# A nanobody against a cyanobacterial addiction module antitoxin

An arginine projected from a helix at the binding site, flanked by acidic side chains from the nanobody. It belonged to the target, an addiction module antitoxin from Cyanophyceae, possibly represented here by a single domain. All structures and binding outcomes in this account were computed, and none was measured.

Target sequence: MVEIRFTEPFRKRIKKLAKRYRSIQKDIAPIIKQLQEGILIGEQITDIKATVFKVRAKNSDIPSGKSGGYRLIYQVISPTLILLLVIYAKSDQITISSTEIKRLIQETFNQ

Starting nanobody: QVQLVESGGGLVQAGGSLRLSCAASGSTFSINSMGWYRQAPGKQRDFLAVIFKSGRALYADSVKGRFTISRDNAKNTAYLQMNSLKVEDTAVYYCAADTIADLLGEYWGQGTQVTVSS

Residues are numbered sequentially along each chain, without an antibody numbering scheme. In the starting model, the arginine, Arg11, formed salt bridges with Asp98 and Glu106 of the nanobody's third binding loop, CDR3. The same loop laid Ile100, Leu103 and Leu104 against a largely nonpolar target surface that included Phe6, Ile14, Ala18, Ile28 and Ile32. CDR2 covered the target's strands around Glu3, Arg5 and Leu81, while Asn32 of CDR1 hydrogen-bonded to the backbone of target Ile4.

A script chose the substitutions, and each candidate was built on and compared with the current lead, the best design to that point.

## The CDR3 tip and the neighbouring strands

L103Y + G105K, both in CDR3, was predicted to strengthen binding and became the current lead. Tyr103 kept most of the leucine's packing and its backbone hydrogen bond to target Gln25, reaching Phe10 while giving up Ile28 and a backbone bond to Arg11. Lys105 made no steady contact. Elsewhere, nanobody Ser54 gained a backbone hydrogen bond to target Glu3, and framework Asp61 one to target Phe109. With both substitutions made together, neither could be given the credit.

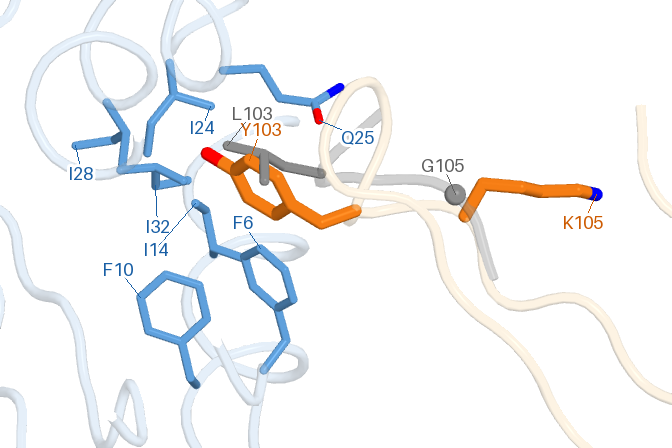
L103Y + G105K near target Phe6, Phe10, Ile14 and Gln25, with old side chains in gray, new ones in orange and target residues in blue. The close-ups each come from a single predicted structure, whose polar contacts are dashed; a bond that most other predictions lack is treated as absent in the text.

F52R + D102E brought a large predicted loss, and the complex could not be modelled with confidence. In CDR2, Phe52 had rested against target Glu3, Ile4, Arg5 and Leu81; in CDR3, Asp102 had hydrogen-bonded to target Gln25. An arginine beside Arg5 may have been repelled, although the longer acid could also have contributed.

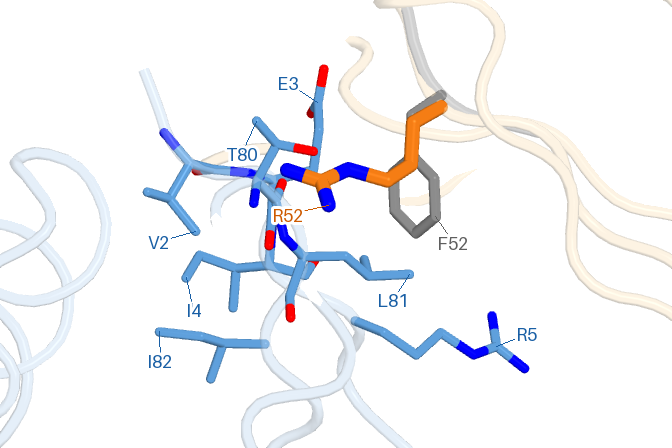
F52R laid onto the lead's pose, among target Glu3, Ile4, Arg5 and Leu81.

D102R + Y103K was far inferior by the score and yielded no reliable pose. It replaced both the acid bonded to target Gln25 and the ring lying against Phe6, Phe10, Ile14 and Ile32. Those nonpolar residues offered nothing to offset a lysine's charge, a plausible source of the loss.

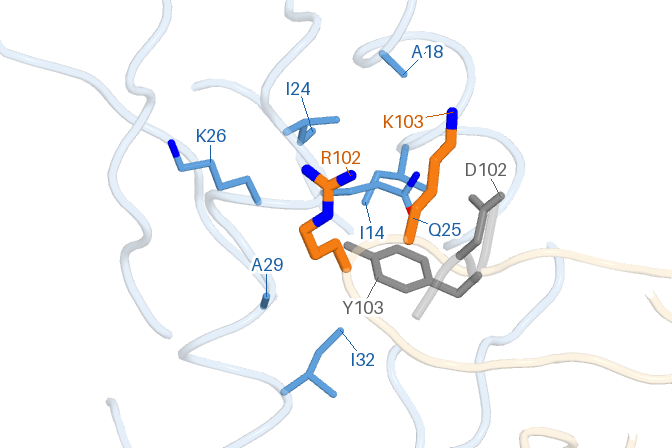
D102R + Y103K superimposed on the lead's pose, near target Ile14, Gln25 and Ile32.

## Around the Arg11 helix

With L104Y + E106Y, predicted affinity decreased sharply. Tyr104 touched more of the target than the leucine had, adding Arg11, Ala18 and a hydrogen bond to Gln25. Tyr106 still lay against Arg11 but could not reproduce the glutamate's salt bridges to Arg11 and Lys15. Nanobody Ile100 and Tyr103 also lost some packing. The added contacts apparently did not repay these losses.

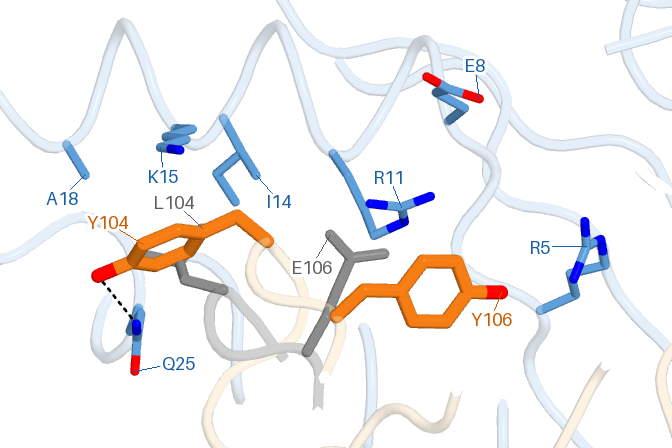
L104Y + E106Y beside target Arg11, Ile14, Lys15, Ala18 and Gln25.

Y59I + E106P was expected to hurt binding. Position 59 of CDR2 only grazed target Phe109 before and after, whereas Pro106 retained contact with Arg11 but forfeited the salt bridges. This again suggested that the nanobody's acid was useful, despite its proximity to the like charge of target Glu8.

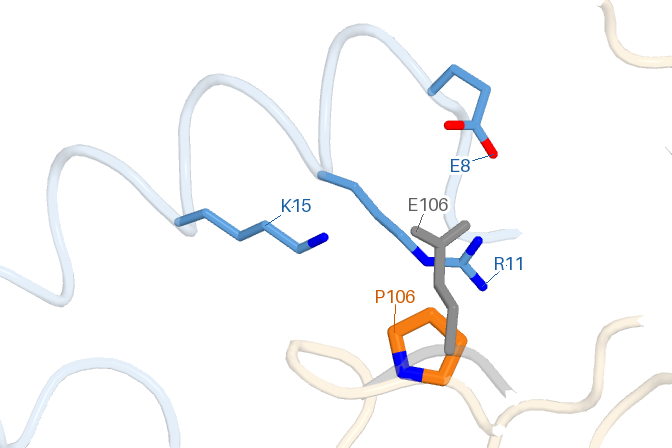
E106P with target Glu8, Arg11 and Lys15.

S33W + D98S was predicted to weaken binding greatly, leaving the nanobody's placement uncertain. Ser33 of CDR1 had only brushed target Arg5, and Asp98 had paired with Arg11. Crowding by tryptophan, loss of the charge pair, or both could have been responsible.

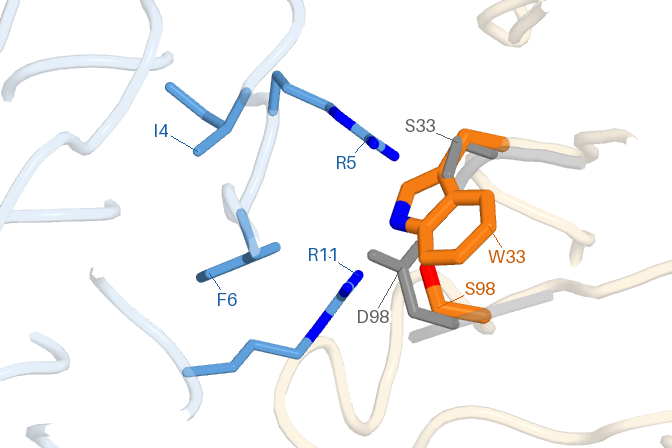
S33W + D98S laid onto the lead's pose, near target Arg5, Phe6 and Arg11.

## The first strand and the surface beside it

N32I + K53N gave a predicted loss. Ile32 of the nanobody packed against target Phe6 but could not make the asparagine's hydrogen bond to the Ile4 backbone. Position 53 of CDR2 remained in marginal contact with target Glu3. Nanobody Asp98 gained a salt bridge to Arg5, yet Phe52 and Ile100 both lost touch with target Ile4, suggesting a poorer fit along that strand.

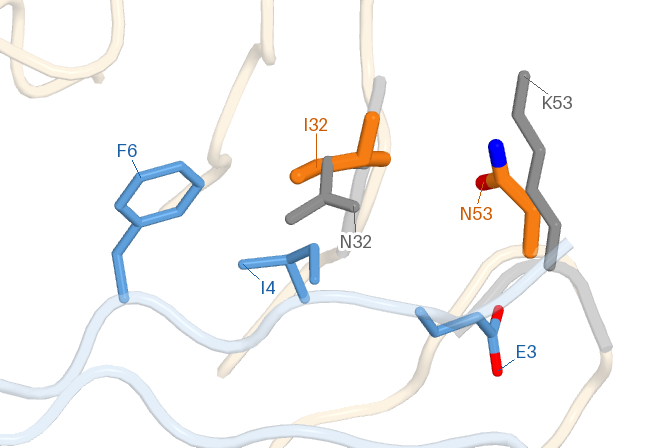
N32I + K53N alongside target Glu3, Ile4 and Phe6.

D102E + Y103K caused a steep decrease in predicted affinity, with no trustworthy model of the complex. Position 102, which had bonded to target Gln25, stayed acidic this time. The result added to the suspicion that lysine at 103 did not suit the nonpolar surface, although Glu102 had also appeared in an earlier unfavorable pair.

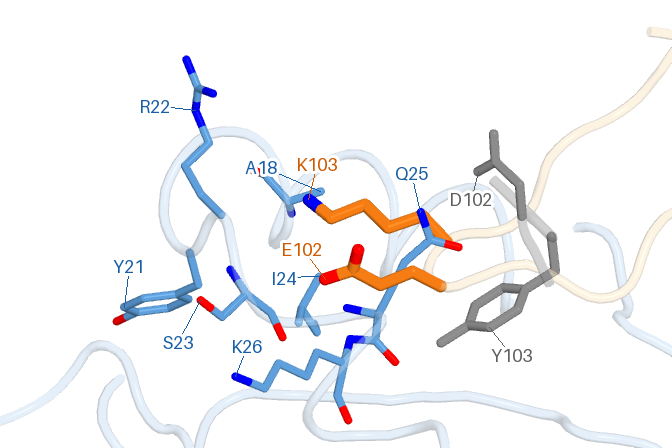
D102E + Y103K overlaid on the lead's pose, near target Ala18, Ile24, Gln25 and Lys26.

D98E + L104R ranked far below the current lead by the score, and its pose was unresolved. Glutamate preserved the charge that had paired with target Arg11 but changed its reach. Arginine replaced a leucine lying against target Ile14, Lys15 and Gln25, bringing positive charge to an already basic helix. Either change might have disturbed the fit.

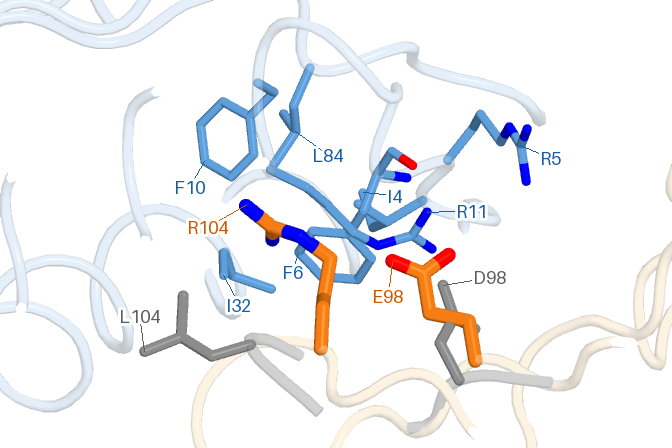
D98E + L104R placed on the lead's pose, with target Arg5, Phe6, Phe10 and Arg11.

L58I left predicted binding essentially unchanged and was not carried forward. This CDR2 side chain kept its contact with target Leu81 and added Phe109, while small gains and losses appeared in CDR3. The nonpolar patch seemed to accept either isomer.

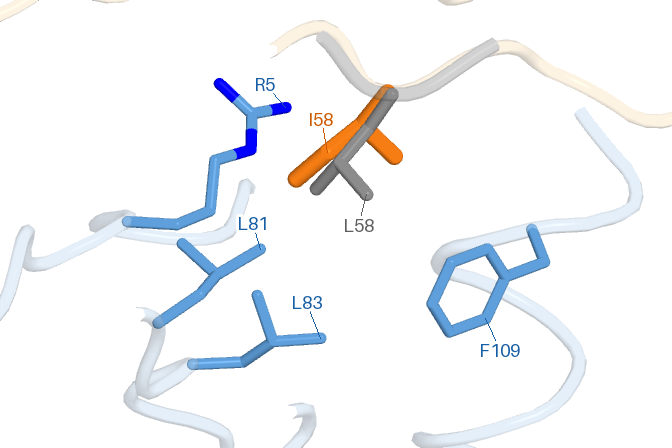
L58I near target Leu81, Leu83 and Phe109.

I100Q alone produced a large predicted loss, and no dependable pose emerged. Ile100 had packed against target Ile4 and Phe6. Glutamine is of broadly similar size but ends in a polar amide, so this part of CDR3 probably needed a hydrophobic side chain.

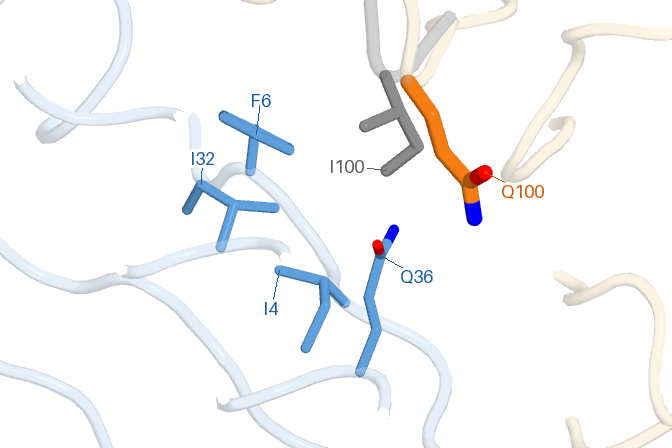
I100Q with target Ile4, Phe6, Ile32 and Gln36.

S33R was expected to hurt binding severely, and the nanobody could not be placed with confidence. The serine had scarcely touched target Arg5, so lost contact was an unlikely explanation. Together with the earlier tryptophan, the result suggested little room at this position, perhaps compounded here by repulsion from the target's arginines.

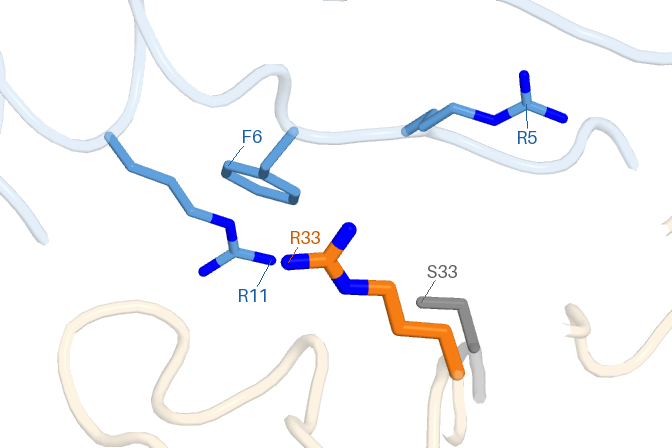
S33R near target Arg5, Phe6 and Arg11.

N32A + F52G was far inferior by the score, with no convincing binding geometry. Alanine removed the amide that had bonded to the target's Ile4 backbone, and glycine removed the ring covering Glu3, Ile4, Arg5 and Leu81. The strand probably lost too much support, though the shares could not be separated.

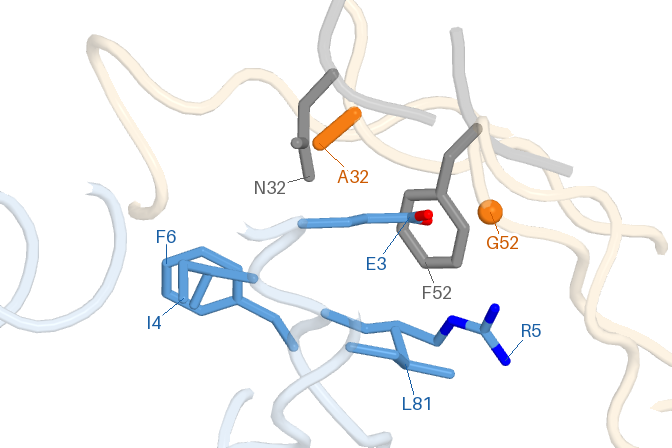
N32A + F52G beside target Glu3, Ile4, Arg5 and Leu81.

N32Q + D98Y was predicted to weaken binding greatly and also gave an uncertain pose. Glutamine kept the amide that had reached target Ile4, but on a longer arm, and tyrosine removed a charge partner of Arg11. Every replacement of nanobody Asp98 had now accompanied a large loss, though always alongside another substitution.

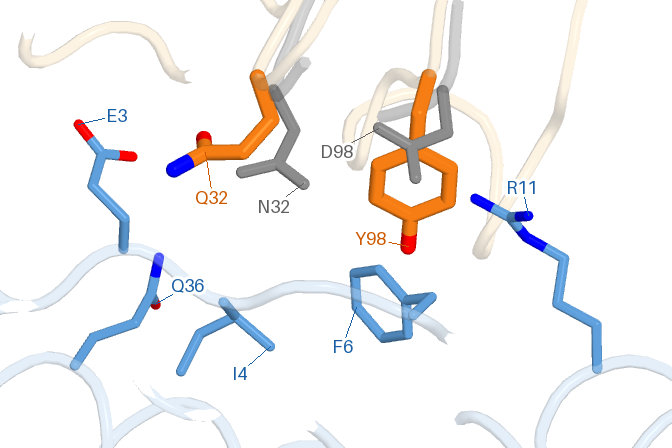
N32Q + D98Y set onto the lead's pose, near target Ile4, Phe6 and Arg11.

## The nonpolar helix surface and the Glu3 edge

Y103I gave a predicted gain and became the current lead. Ile103 kept contact with target Phe6, Ile14, Gln25 and Ile32, and the backbone hydrogen bond to Gln25, but no longer reached Phe10. Its neighbours extended their packing, Ile100 to target Ile32 and Leu104 to Ala18. A compact hydrophobic side chain may have let the loop settle more closely, and the ring was evidently dispensable in the model.

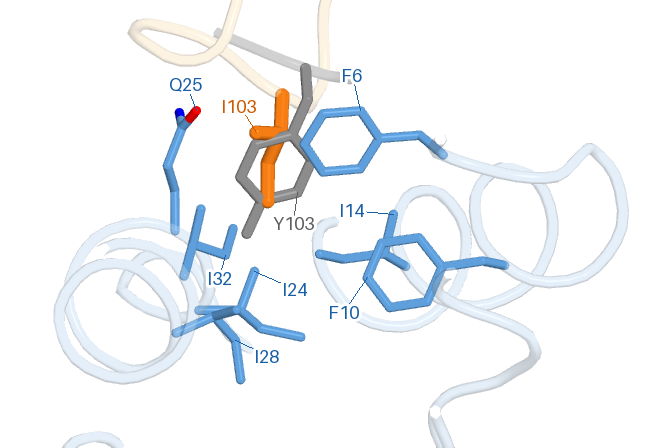
Y103I among target Phe6, Phe10, Ile14, Gln25, Ile28 and Ile32.

With S54Y + D102N, predicted affinity decreased. Tyr54 in CDR2 kept the backbone hydrogen bond to target Glu3 but traded the serine's side-chain bond for packing, and nanobody Lys53 lost its backbone bond to Glu3. Asn102 no longer bonded to target Gln25. Polar contacts had thus been lost in both loops, and either site could have accounted for the decline.

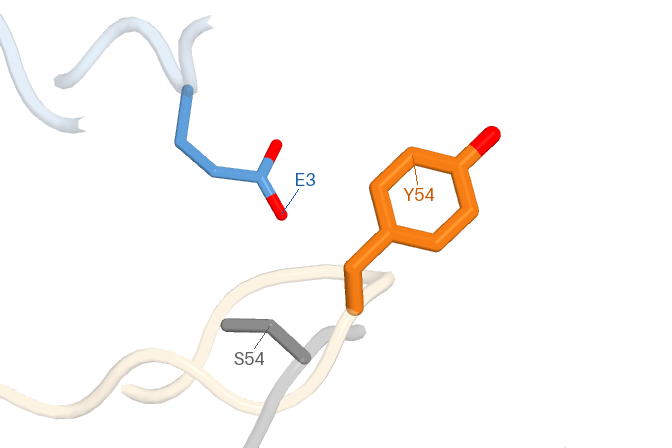
S54Y next to target Glu3.

F52L + R56N was superior by the score and took over as the current lead. Leu52 kept contact with target Glu3 and Leu81 but withdrew from Arg5. Whereas Arg56 had only packed against Leu81 in the preceding lead, Asn56 also hydrogen-bonded to Glu3 and to the side chain and backbone of Thr80. Nanobody Leu58 additionally reached target Leu83. The short amide appeared well matched to this polar edge, although the smaller residue at 52 may have shared in the gain.

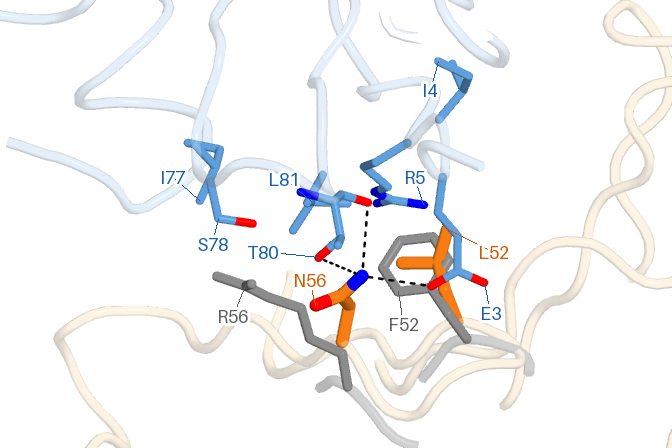
F52L + R56N with target Glu3, Arg5, Thr80 and Leu81.

N56R + K105P brought a large predicted loss, without a credible pose. It removed the asparagine bonded to target Glu3 and Thr80, and put proline where lysine had only skimmed Arg11. Since earlier leads had accommodated Arg56, albeit alongside Phe52, its return seemed an incomplete explanation. Proline may also have distorted the CDR3 backbone.

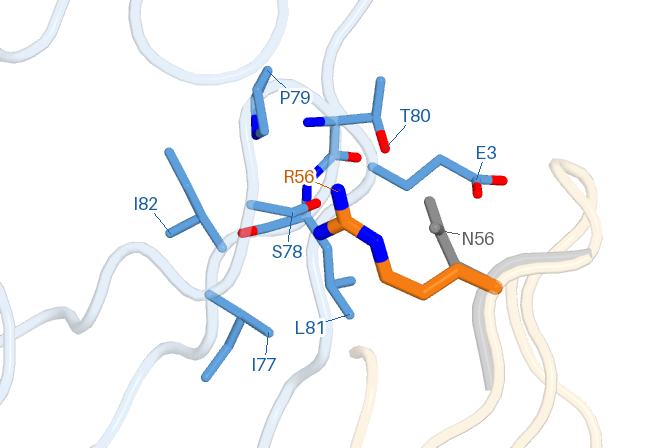
N56R laid onto the lead's pose, near target Glu3, Ser78, Thr80 and Leu81.

N32L was predicted to weaken binding markedly. Like isoleucine before it, leucine exchanged the hydrogen bond to the target's Ile4 backbone for packing against Phe6. Nanobody Ile100 lost its own contact with Phe6, Asn56 its bond to the Thr80 backbone, and Leu104 its contact with Lys15. This single substitution suggested that the asparagine helped align the wider interface.

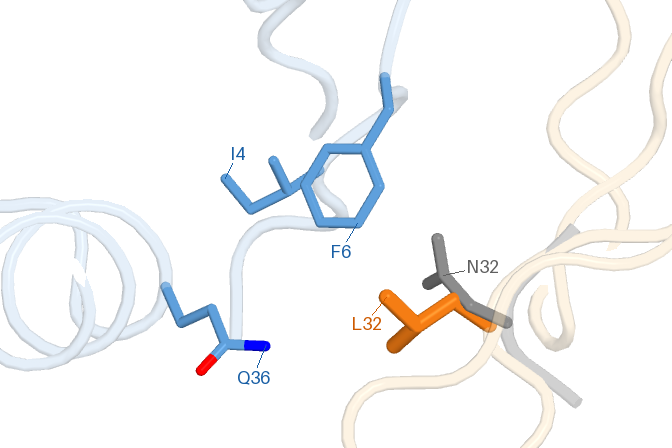
N32L beside target Ile4, Phe6 and Gln36.

## The complete interface

The best design overall was the lead established by F52L + R56N, differing from the start by F52L + R56N + L103I + G105K. It was far superior to the starting nanobody by the score, and its interface was modelled with confidence.

Final nanobody: QVQLVESGGGLVQAGGSLRLSCAASGSTFSINSMGWYRQAPGKQRDFLAVILKSGNALYADSVKGRFTISRDNAKNTAYLQMNSLKVEDTAVYYCAADTIADILKEYWGQGTQVTVSS

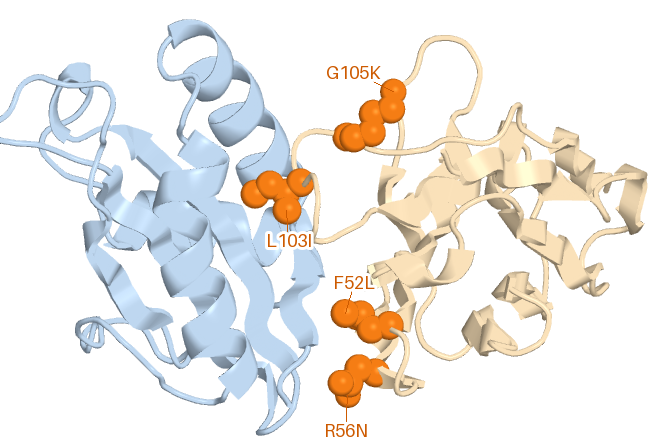
The whole final complex, with the target in pale blue, the nanobody in pale orange and side chains that differ from the start as orange spheres.

The predictions favored a hydrophobic CDR3 tip with acidic flanks. Ile100 covered target Phe6, Ile103 lay against Phe6, Ile14 and Ile28, and Leu104 against Ile14 and Ala18. Asp98 and Glu106 paired with target Arg11, and Asp102 bonded to Gln25, although the evidence for these acids came only from paired substitutions.

Along the target's strands, the predictions favored short polar side chains: Asn32 for the Ile4 backbone, Ser54 for Glu3, and Asn56 for Glu3 and Thr80. Beside them, nonpolar residues at nanobody positions 52 and 58 covered target Leu81, and position 33 appeared to need a small side chain.

The changes most clearly disfavored were glutamine at 100, arginine at 33 and leucine at 32. Paired results also argued against positive charge at 52, 103 or 104, proline at 105 and removal of the acids around Arg11. Throughout the models, extra packing seemed a poor exchange for a well-placed hydrogen bond or salt bridge.